Researcher: The target is a phage-related integrase from the Burkholderia cepacia complex, possibly just one domain of it.

Its sequence is: MATPIVSKTARDKLPPRREPYFARVQSGLYVGFRKLAEGDGTWIARRRNEAGKQEYKALGTLPSFDDAVKATLEWSKAADAVDVRTELTH

The starting minibinder, 76 residues long, is: GISKKELLDKIREIRDGKYEKKMDMLNDFRDLVEDYLSKELAKDLNKSLNEMSNREYTWKELKDFYKKLMAVVKAA

Modelled complex:
Amino acid sequence: MATPIVSKTARDKLPPRREPYFARVQSGLYVGFRKLAEGDGTWIARRRNEAGKQEYKALGTLPSFDDAVKATLEWSKAADAVDVRTELTH
Amino acid sequence: GISKKELLDKIREIRDGKYEKKMDMLNDFRDLVEDYLSKELAKDLNKSLNEMSNREYTWKELKDFYKKLMAVVKAA
């Protein structure tokens, strides 16, 4: 099944809903697009942390899927660094 | 890989989890299906997950999904 958030044309066709439409970036890491009734929609990142909990980060109104993926990867790297530091201080 | 027993245990951990938000449980199920099930086994399960995400869904529907997921994995 094709991921419906990669192209603007695909995103424009999505029905609005409360939950974002997620695409997998890598194991445990997802980028999501919240389709709004009006406007360009908003991006969100989602990861499973070391404790196995879902974490979310609002990415805002980015112009493209590629920008949202880059922001997601940057957030994941920063969050992983915090998890490692927390484990070491335990 | 992961053994069938290990996979069933992971599914039970989601069942027993303490969730404040239904979406977190749904996404745990979605991630498990994507990480551990073949595309063939996952096809109908992903359809069910997407149908829930497209409209308001209940804790009972998530429990029903758990039962469906367990049945698919046990039969595999």

What is the site like?

Modeller: It is a set of strands and loops rich in arginine. The target's strands carry Arg24, Arg46 and Arg48 alongside Phe22, Tyr30, Gln54 and Tyr56, while a loop presents Arg17, Arg18 and Glu19. The binder meets them mainly with its second helix. All structures and binding outcomes here are computed, not measured.

Researcher: Is binding lower or higher after the binder mutations K18R, E34A and Y57M?

Modeller: Much lower, by prediction, so the starting design remains the parent, the design each mutant is built on. There, Glu34 in helix 2 rests against the target's Arg24, loop residue Tyr57 hydrogen-bonds to target Glu19, and loop residue Lys18 grazes target Lys53. The mutant cannot be placed reliably, so it is unclear which change matters.

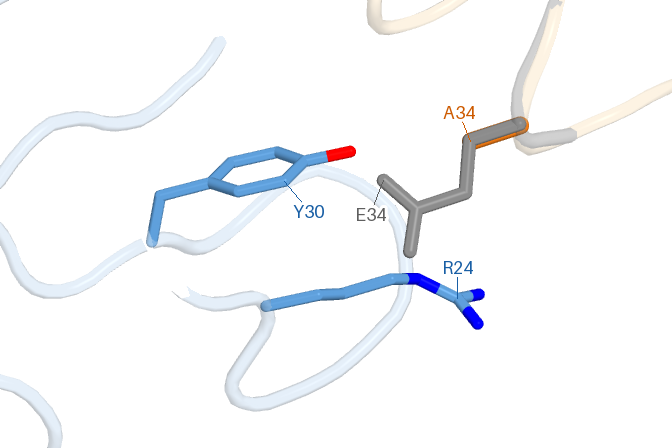
E34A near target Arg24 and Tyr30, with the old side chain gray, the new one orange and target residues blue. The close-ups each come from a single predicted structure, whose polar contacts are dashed; the text counts only contacts that most of the models share.

Researcher: Would E34I, D35P and Y57V likely compromise the binder's hold?

Modeller: Yes, the predicted hold is far weaker. The parent's Asp35 forms a salt bridge with target Arg24. Proline removes that charge and may distort helix 2, but with two other mutations and no dependable pose, that is only an inference.

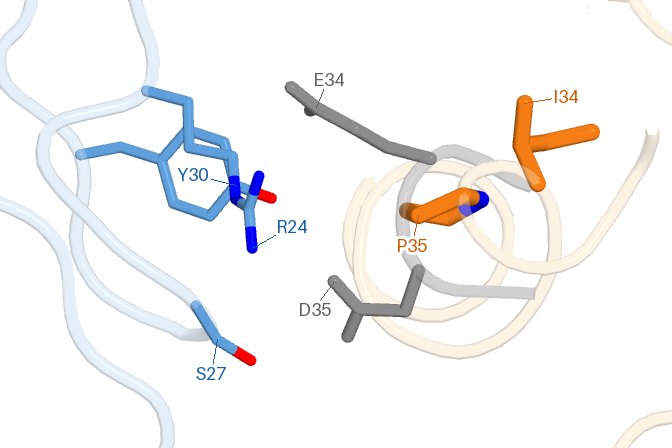
D35P and E34I beside target Arg24, Ser27 and Tyr30.

Researcher: Explain what L26Y, D28S and R30Y do to binding.

Modeller: They are predicted to impair it severely. All lie in helix 2, where Leu26 and Arg30 only brush the target, but Asp28 pairs with target Arg48 and hydrogen-bonds to target Gln54. Losing that acid or adding two bulky rings could be responsible; no clear bound arrangement emerges to settle it.

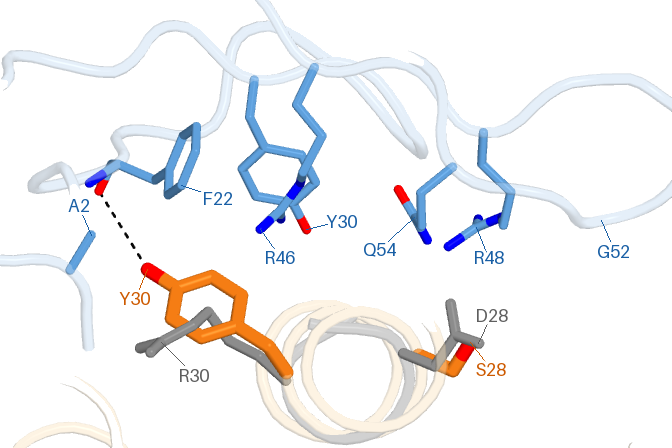
R30Y and D28S with target residues including Arg46, Arg48 and Gln54.

Researcher: Is binding lower or higher after N27Y?

Modeller: Lower, in the prediction. Asn27, in helix 2, lies against target Arg46 and hydrogen-bonds to target Tyr56. Tyrosine keeps the first contact, gives up the second, and reaches the target's Phe22 and Glu19. As it hydrogen-bonds to Glu19, the binder's Tyr57 loses its own bond there, and its Met23 and Glu34 lose some packing. Those losses may outweigh the gains.

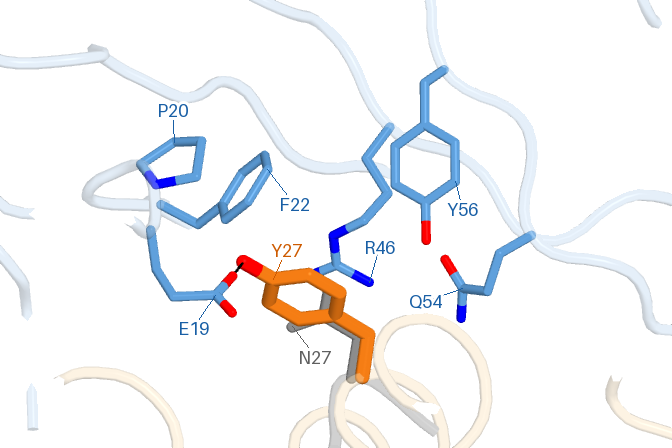
N27Y among target Glu19, Phe22, Arg46 and Tyr56.

Researcher: Would D9K, L26K and N27Y together likely compromise the hold?

Modeller: Unlikely; the hold is predicted to tighten, and this mutant becomes the parent. Lys26 forms a salt bridge with target Glu19, which leucine hardly reached. Tyr27 hydrogen-bonds to the same glutamate and lies against the target's Phe22, Arg46 and Tyr56. Since N27Y alone does worse, one or both lysines make the difference. Lys26 is the likelier, as Lys9 in helix 1 has no lasting target contact, but neither is tested alone.

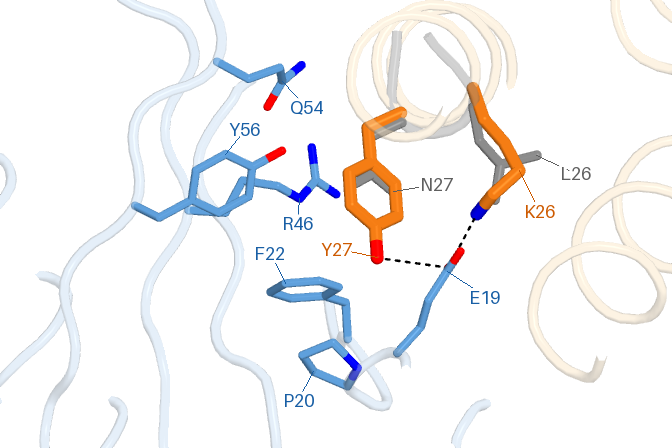
N27Y and L26K with target Glu19, Phe22, Arg46 and Tyr56.

Researcher: What does S53R do to binding?

Modeller: It greatly impairs modelled binding. Ser53, in helix 3, hydrogen-bonds to target Glu19. Arginine might seem a natural partner for that acid, yet it finds no stable contact. The binder shifts, and its Asn54 loses a hydrogen bond to target Arg17. The position probably needs something small.

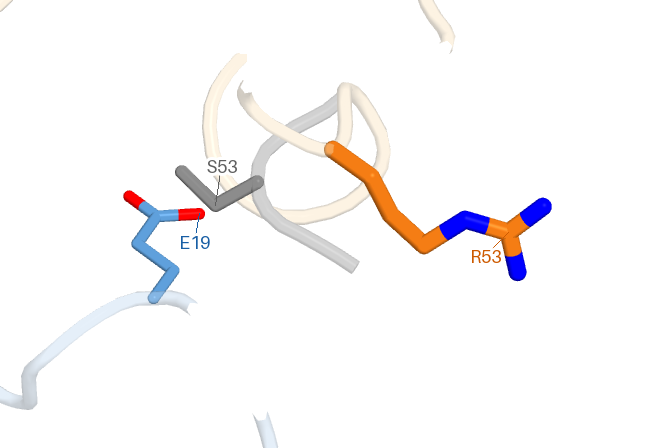
S53R near target Glu19.

Researcher: Is binding lower or higher with D28S, D35A and Y57E?

Modeller: Far lower, as computed, with no trustworthy pose. The mutations remove the acids that pair with target Arg48 and Arg24, and put a new one near target Glu19. Lost attraction and added repulsion are both plausible.

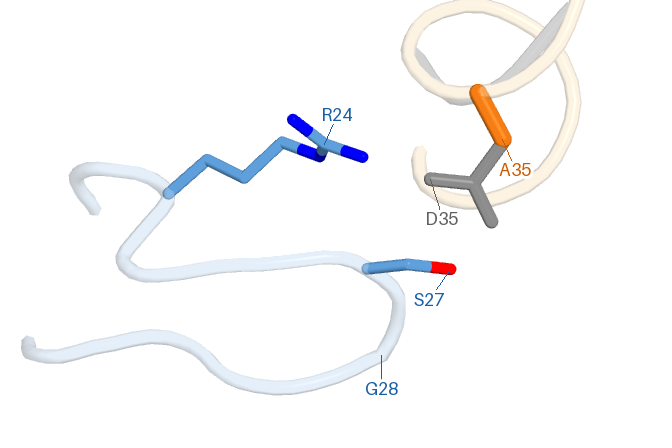
D35A beside target Arg24, Ser27 and Gly28.

Researcher: Would Y27D likely loosen the hold?

Modeller: Yes, it is expected to loosen. Aspartate does form a salt bridge with target Arg46, but the ring's packing on target Phe22 and Tyr56 disappears. The binder moves, and its Lys26 loses the bridge to target Glu19. A new charge pair apparently cannot replace what the ring supports.

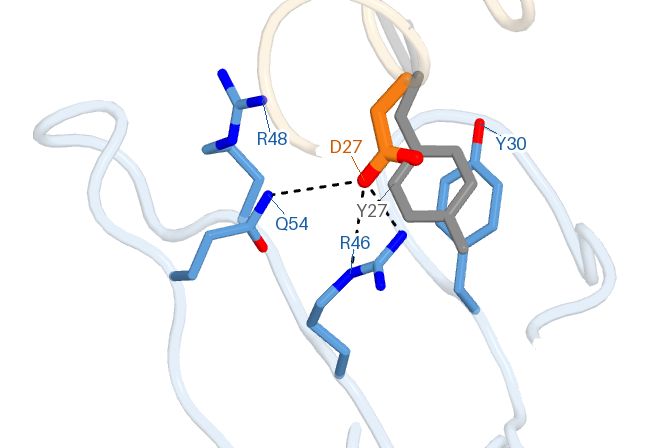
Y27D with target Tyr30, Arg46, Arg48 and Gln54.

Researcher: Explain what E34D does to binding.

Modeller: It strongly enhances predicted binding, and this mutant is the new parent. Glu34 only skims the target's Arg24 and Tyr30, whereas Asp34 settles against the arginine and hydrogen-bonds to the tyrosine. Target Arg48 also trades the binder's Asp28 for Asp35 as a salt-bridge partner. The charge is unchanged, so the benefit probably comes from the shorter side chain placing its carboxylate better.

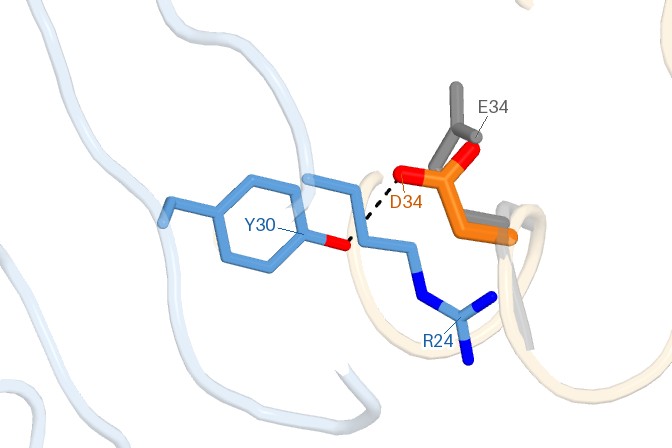
E34D beside target Arg24 and Tyr30.

Researcher: Is binding lower or higher after K26R, N50E and N54Y?

Modeller: The prediction is much lower. Arg26 keeps the bridge to target Glu19, and position 50 in helix 3 stays peripheral. Tyr54 leans on target Arg17 where asparagine made a hydrogen bond, and the binder's Met23 and Asp34 lose some packing. Larger side chains may disturb the fit, though none can be singled out.

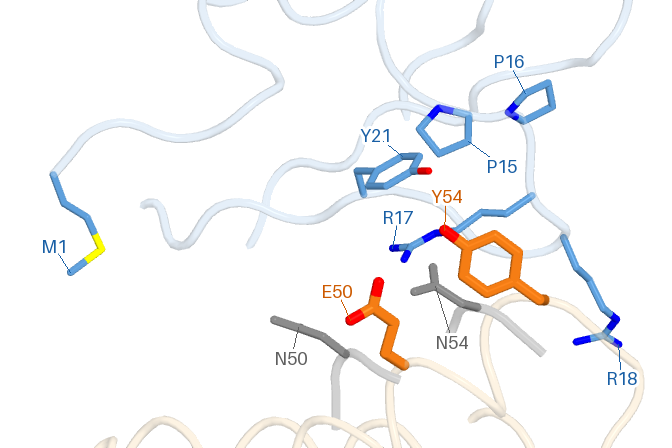
N54Y and N50E with target residues including Met1, Arg17 and Arg18.

Researcher: Would D34Y likely compromise the hold?

Modeller: Yes, severely, according to the prediction. Tyrosine still touches target Arg24 but loses the hydrogen bond to target Tyr30. Next door, the binder's Asp35 lets go of target Ser27 and Arg48. This again suggests that a short acid suits position 34.

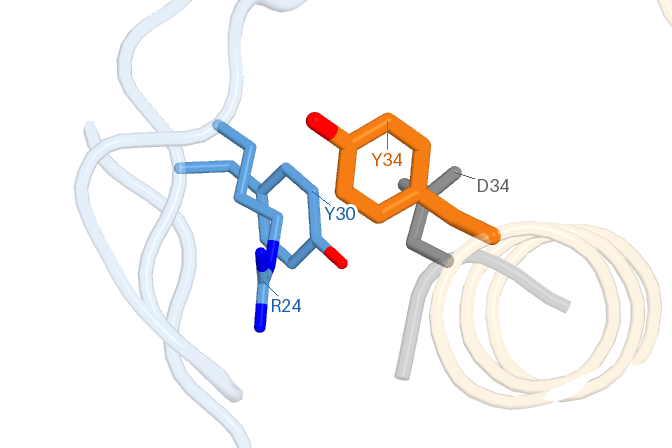
D34Y beside target Arg24 and Tyr30.

Researcher: What does M23I do to binding?

Modeller: It sharply impairs computed binding. Met23, in helix 2, nestles against target Glu19 and Tyr56. Isoleucine holds neither, the binder shifts, and its Asp31 loses a salt bridge to target Arg48. Both side chains are hydrophobic, so methionine's reach and flexibility are probably what count.

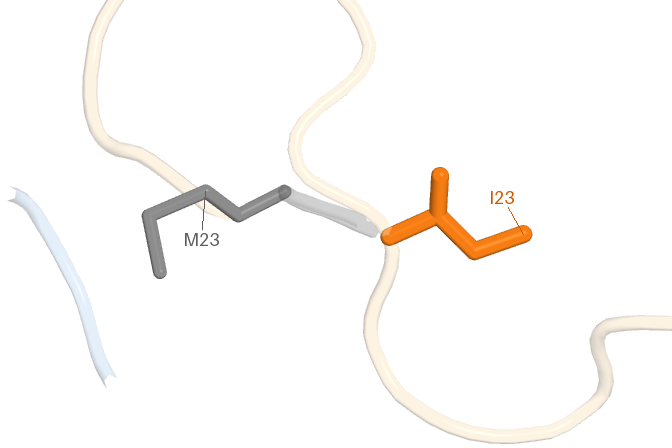
M23I, with no target residue near enough to be drawn.

Researcher: Is binding lower or higher after Y27H, D34E and N46K?

Modeller: Far lower, as modelled, and the binder has no reliable placement. The mutant shrinks the ring at 27 and reverses the favorable E34D, either of which could hurt. The parent's Asn46, in helix 3, scarcely meets target Met1, so its contacts explain little.

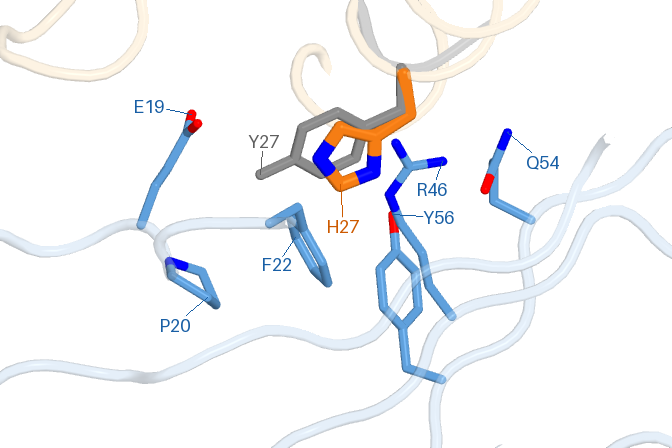
Y27H among target Glu19, Phe22, Arg46 and Tyr56.

Researcher: Would D31Q likely weaken the hold?

Modeller: Yes, the predicted loss is large, leaving no credible pose. Asp31 sits at the center of helix 2's binding face, bridging target Arg46 and Arg48 and hydrogen-bonding to target Tyr30 and Gln54. Glutamine is neutral and longer, so it probably cannot sustain that network.

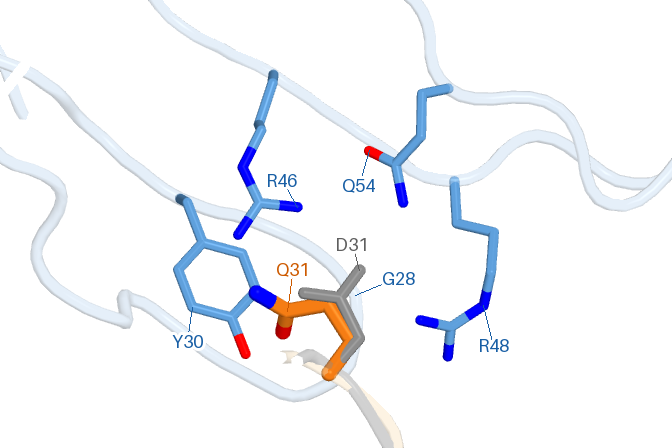
D31Q with target Tyr30, Arg46, Arg48 and Gln54.

Researcher: Explain what K26D, Y27N and Y57F do to binding.

Modeller: They are expected to impair it greatly. Each removes a polar link to target Glu19: the lysine's salt bridge and both tyrosines' hydrogen bonds. The binder's Ser53 loses its bond there too. Asn27 hydrogen-bonds to target Arg46 and Tyr56, but that seems too little to compensate.

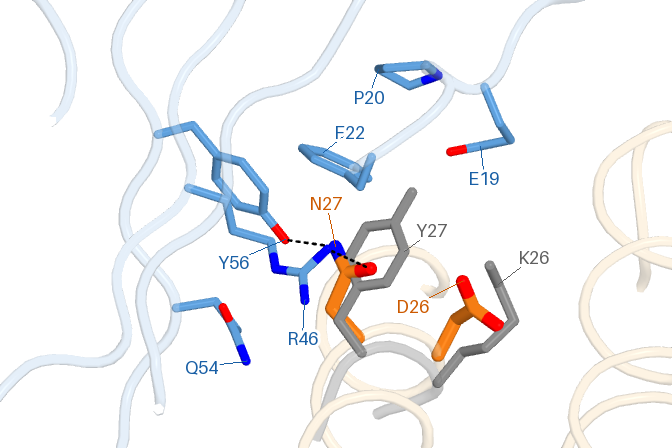
Y27N and K26D with target Glu19, Phe22, Arg46 and Tyr56.

Researcher: Is binding lower or higher with K18R, D24Y and Y57F?

Modeller: Much lower, by prediction. Asp24, in helix 2, hydrogen-bonds to target Tyr56 and touches target Gln54; tyrosine merely rests on Tyr56. The binder's Arg18 and Phe57 make no persistent contact, and its Tyr27 loses the bond to target Glu19. The lost hydrogen bonds may share the blame.

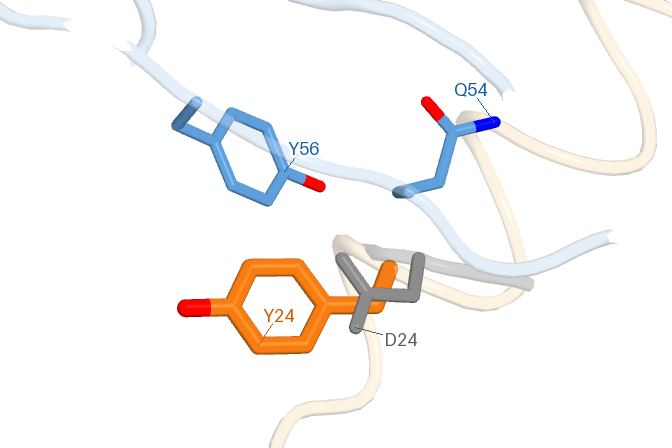
D24Y beside target Gln54 and Tyr56.

Researcher: Would K18L, S53T and E56D likely compromise the hold?

Modeller: Yes, the modelled hold is far weaker. Position 18 still only grazes target Lys53, and loop residue Asp56 keeps the salt bridge to target Arg18. Thr53 presses on target Arg17 and Glu19 without serine's hydrogen bond, and the binder's Met23 slips off Glu19. That fits a preference for serine at 53, though S53T is not isolated.

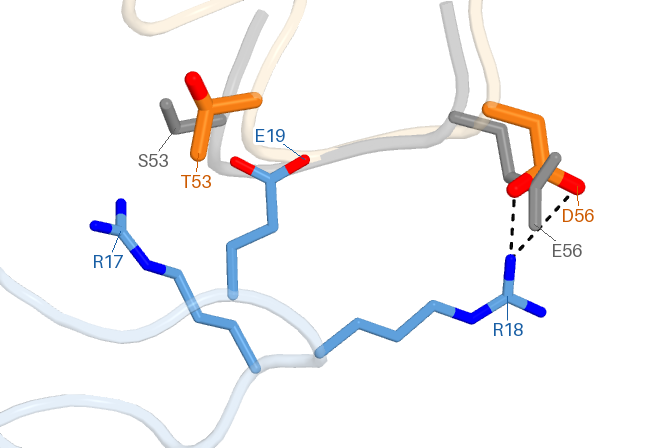
S53T and E56D with target Arg17, Arg18 and Glu19.

Researcher: Which design comes out best overall?

Modeller: The one carrying D9K, L26K, N27Y and E34D. It is predicted to bind far better than the start, with a confidently modelled interface.

Its sequence is: GISKKELLKKIREIRDGKYEKKMDMKYDFRDLVDDYLSKELAKDLNKSLNEMSNREYTWKELKDFYKKLMAVVKAA

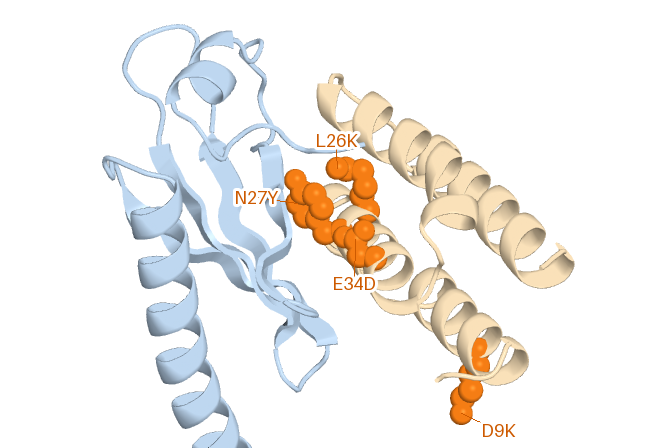
The final complex, with the target pale blue, the binder pale orange and side chains that differ from the start as orange spheres.

Researcher: So what does this target want from a binder?

Modeller: The predictions favor short acids along helix 2, facing the target's arginines. Single mutations support Asp31, between target Arg46 and Arg48, and Asp34, beside target Arg24 and Tyr30. The binder's Asp24, Asp28 and Asp35 extend that polar network, though their evidence comes from combined mutations.

They also favor surrounding target Glu19 with partners: a positive Lys26 and the hydroxyls of Tyr27, Ser53 and Tyr57. The binder's flexible Met23 and aromatic Tyr27 supply packing, although that tyrosine improves on asparagine only alongside the new lysines. At the edge, its Asn54 and Glu56 engage target Arg17 and Arg18.

The predictions argue against neutralizing binder position 31, lengthening 34, branching 23, enlarging 53 or stripping away the partners of target Glu19. Even swaps that look conservative can matter greatly here, so side-chain length and shape deserve as much attention as charge.